# Fitting a nanobody to the helical face of NPr

The surface this nanobody covers is a largely helical face of the phosphocarrier protein NPr from Brenneria roseae, where a nonpolar patch lies among charged side chains.

Target sequence: MLKEKITVRNKNGLHARPATILAKLSRRYQSKIELVYKDKIIKVKGIVGILSAGISGGSTLEVVCDGDDEQDAMCEIKALFASGFGEE

Starting nanobody: QVQLVESGGGLVQAGGSLRLSCAASGYTDSIYVMGWFRQAPGKEREGVAAMFSRSGLTLYADSVKGRFTISRDKGKNTVYLQMDSLKPEDTATYYCAAVVVLSSGEVVEHWGQGTQVTVSS

Co-folded model of the target and the binder:
């Protein structure tokens, strides 16, 4: 199990487009992938949980990956957040 | 360190095609995303296309969907941007970018020097 803190660089937060991208990336992995935001645990393989969380730009959150492919999952998720989901 | 070298830019007439290449060297096993950004004079830099090395996921800006295709060679060290049906508004400097995740867990972005694409009417 891996846990990493990350910052949401997108000024509009995890709205529909970045939420869809995160869900698509996460579905490529067998690991359980969750976000922890304001003490809420959010499953990211579906977009509904991400959108419902109201994650704002500039927020800090924790990514949790647990499974056989957890290292690659964590690294690609970190890379996705660092890229700002192609939004600036 | 990762180094990125772009090539394939140039002048082309509207409706034409170009293929950009970005060759990566250095610690390439730590690259998790490679992609393309562009910047026209007086405008903000915008993302164009990206490819995730492990999952194979590709992303495109809405303005280029259906016209541009990102791909990679078998070694995963070179990515290509095939640009078809080019329009004058595609005129920009195109930058290759890579996102590296180091063994320490640190995330680092690397950028190429850029290659000019000019689309004339």

Numbering is sequential along each chain, without an antibody scheme. At the start, the binder's CDR2 loop reaches from target Ile21, Leu25 and Arg28 across to Asp72, Glu76 and Leu80. CDR1 meets target Cys75 and Glu76, while CDR3 runs from Cys75 to Ala82 and also reaches Arg9.

All structures and outcomes come from comparing computed models of the interface, and none is measured. Each mutant is built on the template, the best design so far, and every substitution is in the binder.

## Mutant 1

Computed for arginine in place of Val33 and valine in place of Phe52: much weaker binding. In the template, Val33 grazes target Ala79, and Phe52 lies against target Leu25, Glu76 and Leu80. The mutant cannot be placed reliably. Shrinking the ring and bringing a charge toward the nonpolar patch may both hurt.

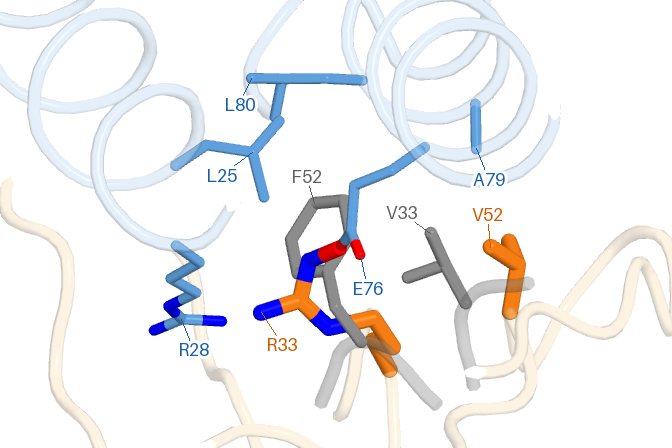
Arginine in place of Val33 and valine in place of Phe52 (old side chains gray, new orange), with target Leu25, Glu76, Ala79 and Leu80 in blue. Throughout, dashed lines are the polar contacts of just the one model drawn; the text counts only contacts that most of the models share.

## Mutant 2

Here is what glutamine in place of Tyr32 and aspartate in place of Ser53 do: they sharply lower predicted affinity. Tyr32 in CDR1 rests on target Cys75 and Glu76, and the Ser53 backbone hydrogen-bonds to that glutamate. No dependable pose emerges, possibly because ring packing is lost or the new aspartate repels Glu76.

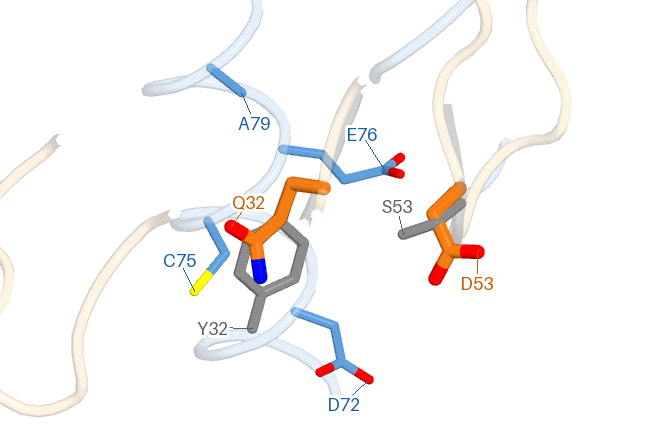
Glutamine in place of Tyr32 and aspartate in place of Ser53, with target Cys75 and Glu76.

## Mutant 3

With leucine in place of Phe52 and histidine in place of Ser55, the binder is expected to bind far less avidly than the template. Ser55 fits against target Arg28 and Tyr29, hydrogen-bonding to Arg28 and Glu76. The new contacts are uncertain, but histidine may crowd this niche, and leucine may cover target Leu25 and Leu80 less fully.

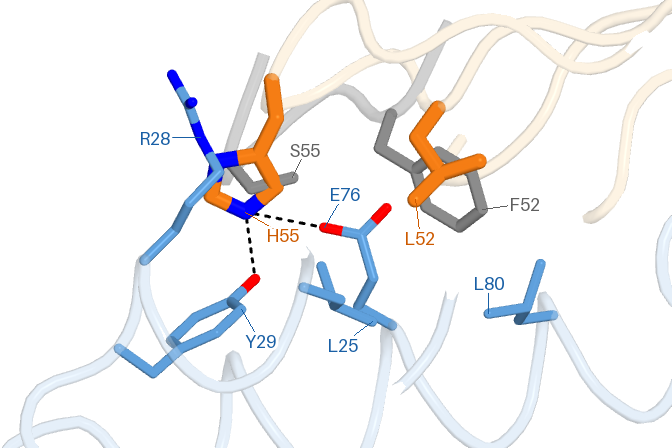
Leucine in place of Phe52 and histidine in place of Ser55, with target Leu25, Arg28 and Glu76.

## Mutant 4

Bearing threonine in place of Tyr32 and glutamate in place of Gly105, the binder is predicted to bind much less strongly. Gly105 in CDR3 makes a backbone hydrogen bond to target Lys78. The mutant has no settled pose; a side chain here could distort the loop, while threonine probably cannot match tyrosine's reach over target Cys75 and Glu76.

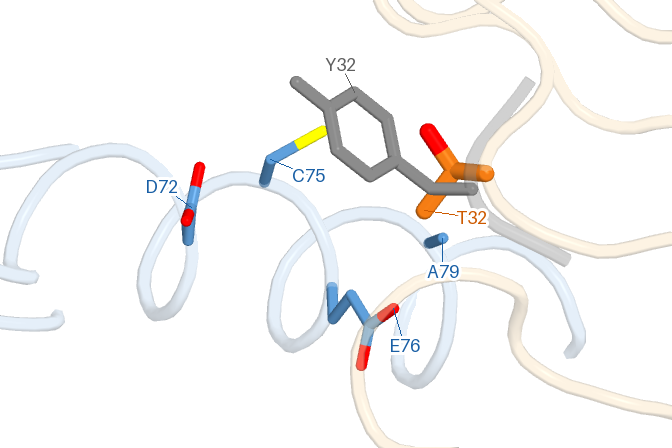
Threonine in place of Tyr32, with target Cys75 and Glu76.

## Mutant 5

Think of lysine in place of Arg54 and isoleucine in place of Leu57 as a downgrade to predicted binding. Arg54 forms a salt bridge with target Asp72, and Leu57 leans on target Leu25 and Arg28. Charge and hydrophobicity are preserved, yet the pose becomes uncertain, suggesting that shape matters at one or both positions. The starting design remains the template.

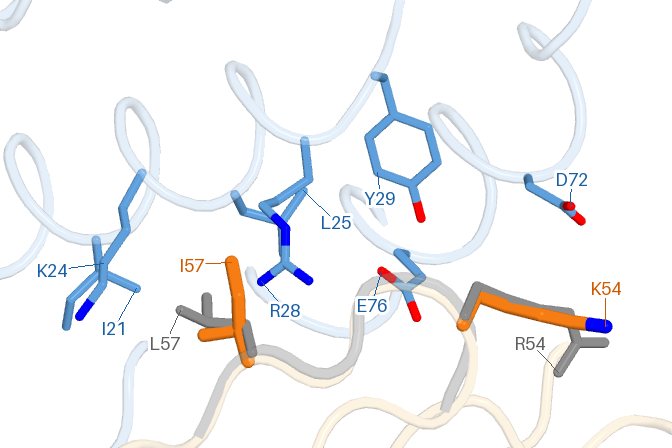
Lysine in place of Arg54 and isoleucine in place of Leu57, with target Leu25, Arg28 and Asp72.

## Mutant 6

If phenylalanine goes in place of Leu57 and alanine in place of Val100, the template is predicted to be outperformed as a binder. Phe57 keeps target Leu25 and Arg28 and adds Ile21 and Lys24, a broad ring suiting their aliphatic stretches. Position 100 makes no stable contact before or after. In the binder framework, Phe37 now touches target Gly86, and Gly47 forms a backbone-to-backbone hydrogen bond with it. The gain cannot be assigned to either substitution alone, and both enter the template.

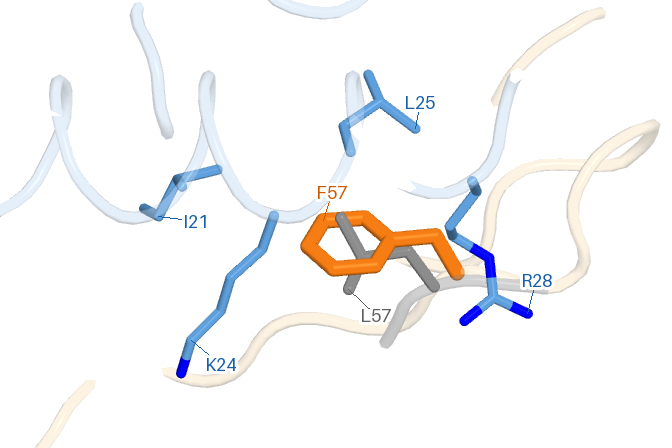
Phenylalanine in place of Leu57, with target Ile21, Lys24, Leu25 and Arg28.

## Mutant 7

The computed result for arginine in place of Ser53 and asparagine in place of Val99 is far weaker binding. In this template Ser53 only brushes target Glu76, while Val99 sits on target Ala79. No reliable pose shows arginine pairing with the glutamate. Its bulk may disturb CDR2, or asparagine may suit the alanine methyl poorly.

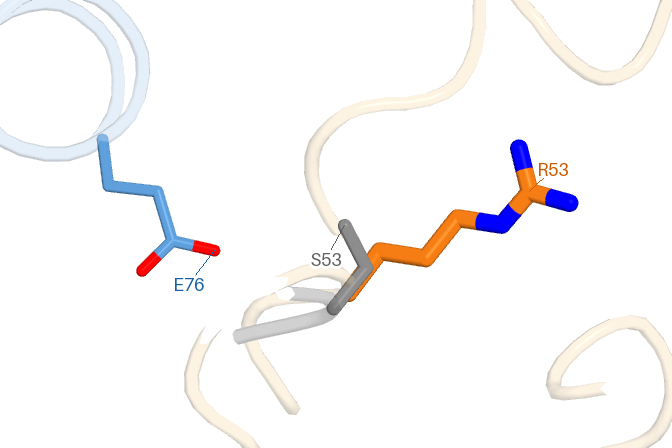
Arginine in place of Ser53, with target Glu76.

## Mutant 8

Valine in place of Glu109 raises this binder's predicted affinity. The CDR3 glutamate forms a salt bridge with target Arg9, whereas valine makes no lasting target contact. Binder Phe37 also leaves target Gly86. These losses do not explain the improvement, though they show that this salt bridge is dispensable in the model. Val109 joins the template.

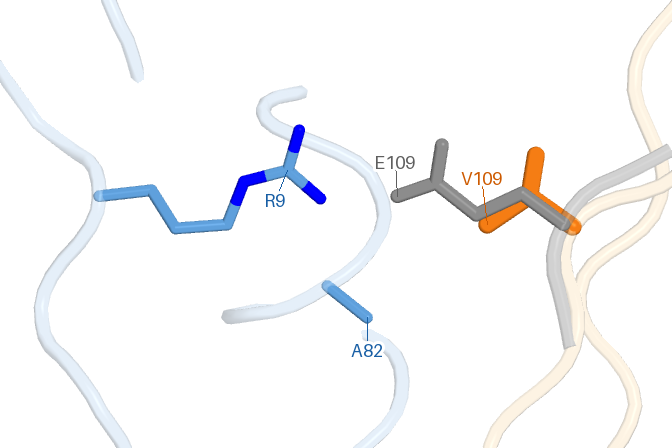
Valine in place of Glu109, with target Arg9 and Ala82.

## Mutant 9

The binder with lysine in place of Phe52 and tyrosine in place of Leu59 should, by prediction, bind much less avidly than the template. Phe52 covers target Leu25 and Leu80, and Leu59 meets target Ile21. The mutant's placement is unresolved. Burying a charge against the leucines is a plausible cost, although the larger tyrosine could contribute.

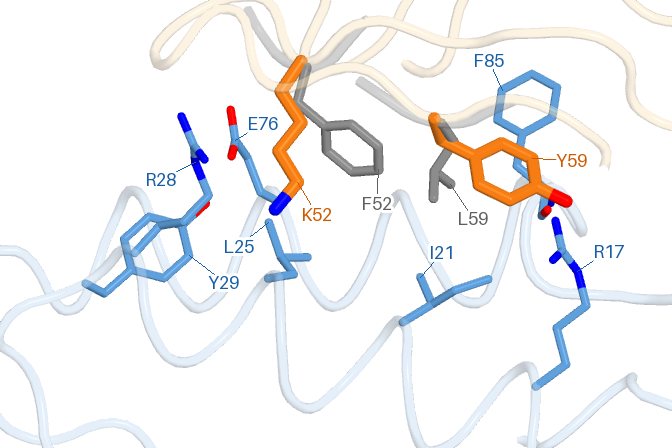
Lysine in place of Phe52 and tyrosine in place of Leu59, overlaid on the template's pose, with target Ile21, Leu25 and Glu76.

## Mutant 10

Bearing leucine in place of Phe57, the binder has about the same modelled binding strength. This reversal keeps target Leu25 and Arg28 but gives up Ile21 and Lys24. The ring's extra reach therefore seems to add little here, which cautions against crediting it for mutant 6. The template keeps Phe57.

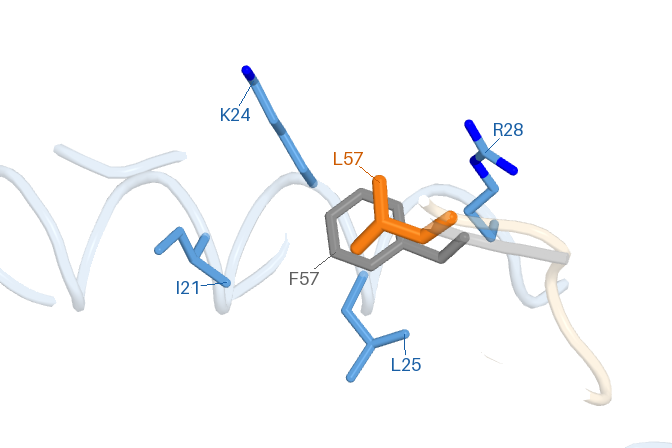
Leucine in place of Phe57, with target Ile21, Lys24, Leu25 and Arg28.

## Mutant 11

Lysine in place of Val107 amounts to a large downgrade in predicted binding. Valine nestles against target Lys78 and Ala82, and this substitution alone leaves no trustworthy pose. A likely reason is that a long, positive side chain replaces compact nonpolar packing beside a target lysine.

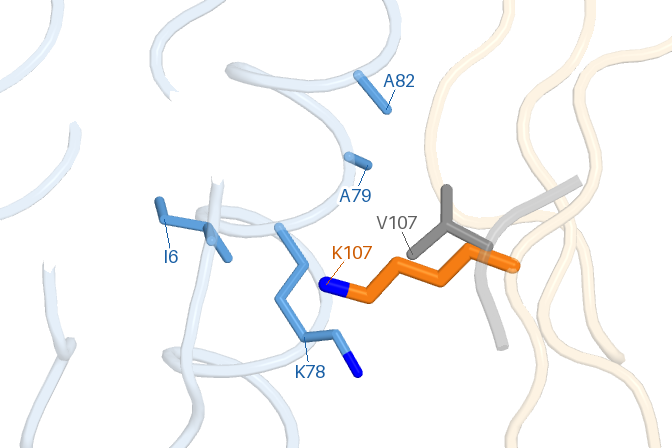
Lysine in place of Val107, overlaid on the template's pose, with target Lys78 and Ala82.

## Mutant 12

With phenylalanine in place of Tyr32 and histidine in place of Val107, the template is expected to remain by far the better binder. Tyr32 contacts target Cys75 and Glu76, and Val107 contacts target Lys78 and Ala82; their replacements cannot be located with confidence. Together with mutant 11, this hints that position 107 disfavors larger polar residues, but losing the tyrosine hydroxyl may also matter.

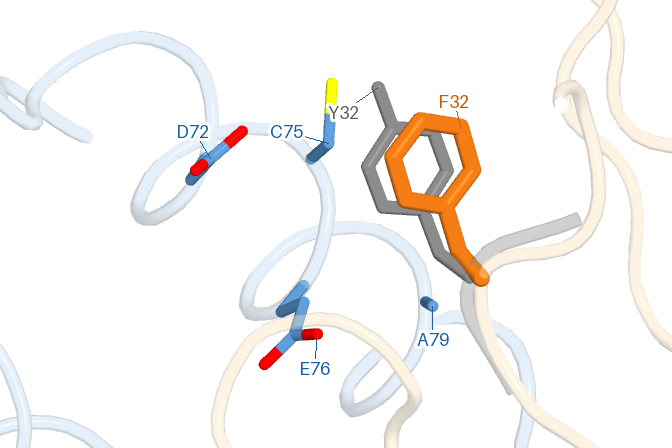
Phenylalanine in place of Tyr32, with target Asp72, Cys75 and Glu76.

## Mutant 13

Computed for lysine in place of Ser55 and isoleucine in place of Leu59: much weaker binding. Lys55 retains packing with target Arg28 and Tyr29 and the backbone bond to Arg28, but loses serine's backbone and side-chain hydrogen bonds to target Glu76. Ile59 keeps target Ile21 and adds Phe85. The lost bonds are the likelier cause, suggesting that an opposite charge cannot stand in for a well-placed hydroxyl.

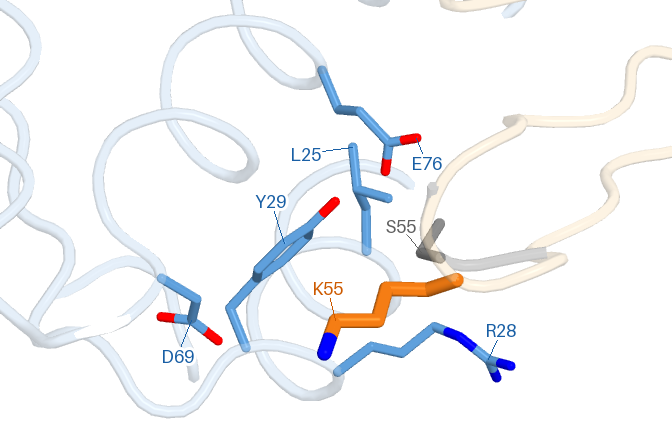
Lysine in place of Ser55, with target Arg28, Tyr29 and Glu76.

## Mutant 14

Threonine in place of Val99 and asparagine in place of Val101 leave predicted affinity essentially unchanged. Threonine, shaped like valine, still rests on target Ala79. Asn101 maintains contact with target Cys75 and adds a hydrogen bond to its backbone, perhaps only repaying the cost of removing water from the new polar groups. Neither substitution is carried forward.

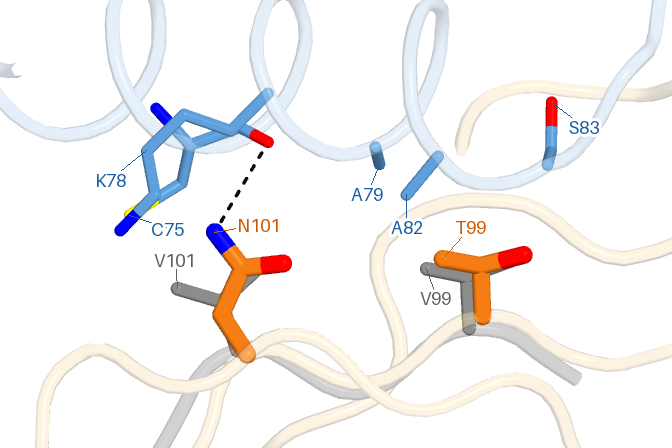
Threonine in place of Val99 and asparagine in place of Val101, with target Cys75 and Ala79.

## Mutant 15

The binder with tryptophan in place of Tyr32 and leucine in place of Phe57 is expected to bind less avidly than the template. Trp32 adds target Asp72 and Ala79 to tyrosine's contacts, Leu57 touches only target Leu25, and binder Phe37 reaches target Glu88. Meanwhile, binder Arg54 loses its packing against target Asp72 and Glu76 and its backbone bond to Glu76. Since Leu57 alone is neutral, tryptophan probably does the damage by crowding Arg54.

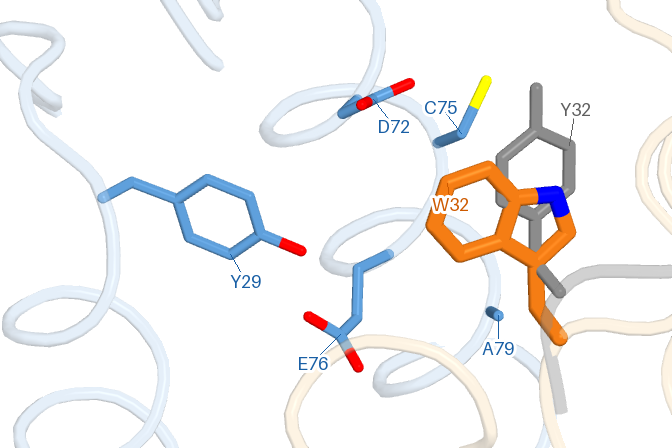
Tryptophan in place of Tyr32, with target Asp72, Cys75, Glu76 and Ala79.

## Mutant 16

Bearing leucine in place of Val33 and leucine in place of Ala50, the binder is predicted to bind more strongly. Leu33 settles onto target Ala79, which valine only grazes. Leu50 lightly touches target Ser83 and Gly86, where alanine makes no consistent contact. Binder Val101 gains target Lys78, while binder Phe57 and Val107 release target Ile21 and Ala82, respectively. The longer nonpolar side chains may together fill spare room at the interface, and both enter the template.

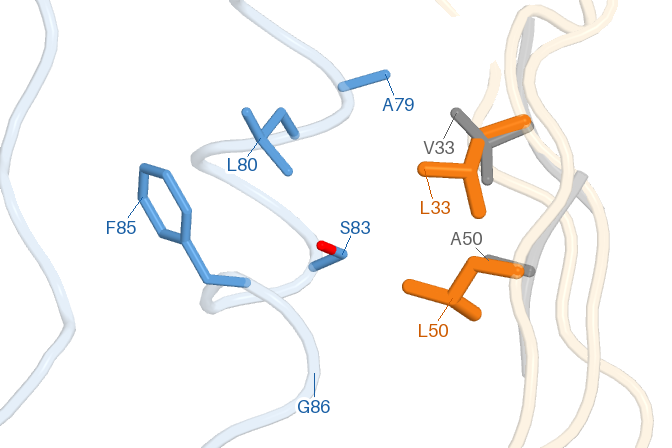
Leucine in place of both Val33 and Ala50, with target Ala79, Ser83 and Gly86.

## Mutant 17

Think of arginine in place of Tyr32 and glycine in place of Phe52 as a severe downgrade to modelled binding. Arg32 keeps target Cys75 and forms a salt bridge with Asp72, but leaves Glu76. Where Phe52 covers target Leu25, Glu76, Ala79 and Leu80, glycine merely skims Glu76. Binder Arg54 loses the same contacts as in mutant 15. New contacts from binder Leu33 to target Leu80 and from the binder Tyr60 backbone to target Arg17 apparently cannot compensate. The template stands.

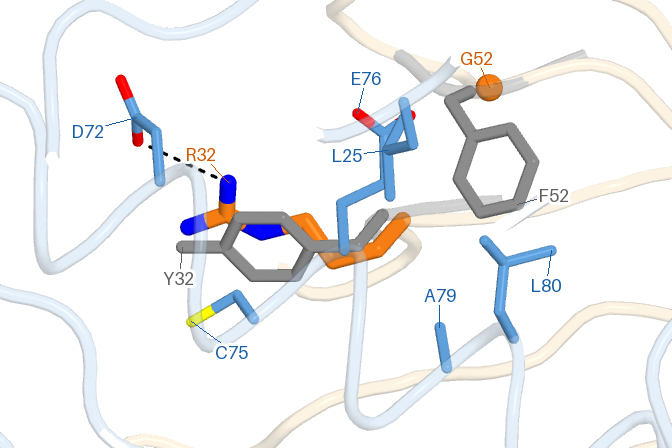
Arginine in place of Tyr32 and glycine in place of Phe52, with target Leu25, Asp72, Glu76 and Leu80.

## The final design

The best design is mutant 16, with a confidently modelled interface and far better predicted binding than the start. It carries leucine in place of Val33 and of Ala50, phenylalanine in place of Leu57, alanine in place of Val100 and valine in place of Glu109.

Final sequence: QVQLVESGGGLVQAGGSLRLSCAASGYTDSIYLMGWFRQAPGKEREGVALMFSRSGFTLYADSVKGRFTISRDKGKNTVYLQMDSLKPEDTATYYCAAVAVLSSGEVVVHWGQGTQVTVSS

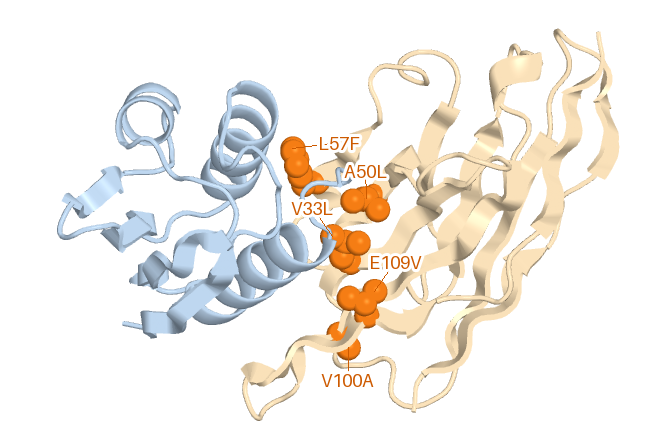
The final complex, with the target pale blue, the binder pale orange and side chains that differ from the start as orange spheres.

## What this target wants

The predictions favor nonpolar cover over target Leu25, Ala79 and Leu80, supplied by binder Phe52 and Leu33, the latter introduced together with Leu50. Beside this patch, they favor a precise fit around target Glu76 and Asp72: a small hydroxyl at binder position 55, arginine at 54 and tyrosine at 32. Every mutant altering 32, 52, 54 or 55 fares worse, although each carries a second substitution.

Along CDR3, the models prefer compact valine at 107, and the Gly105 backbone bonds to target Lys78. There is latitude elsewhere in the binder: 57 accepts leucine or phenylalanine, 99 and 101 jointly tolerate threonine and asparagine, and 109 does better with valine than with glutamate.

The predictions argue against lysine at binder position 107 and, less directly, against shrinking or charging 52 and adding bulk at 32 or 55. They favor filling nonpolar gaps while preserving the hydrogen bonds to target Glu76, and an extra salt bridge or hydrogen bond does not by itself promise stronger predicted binding.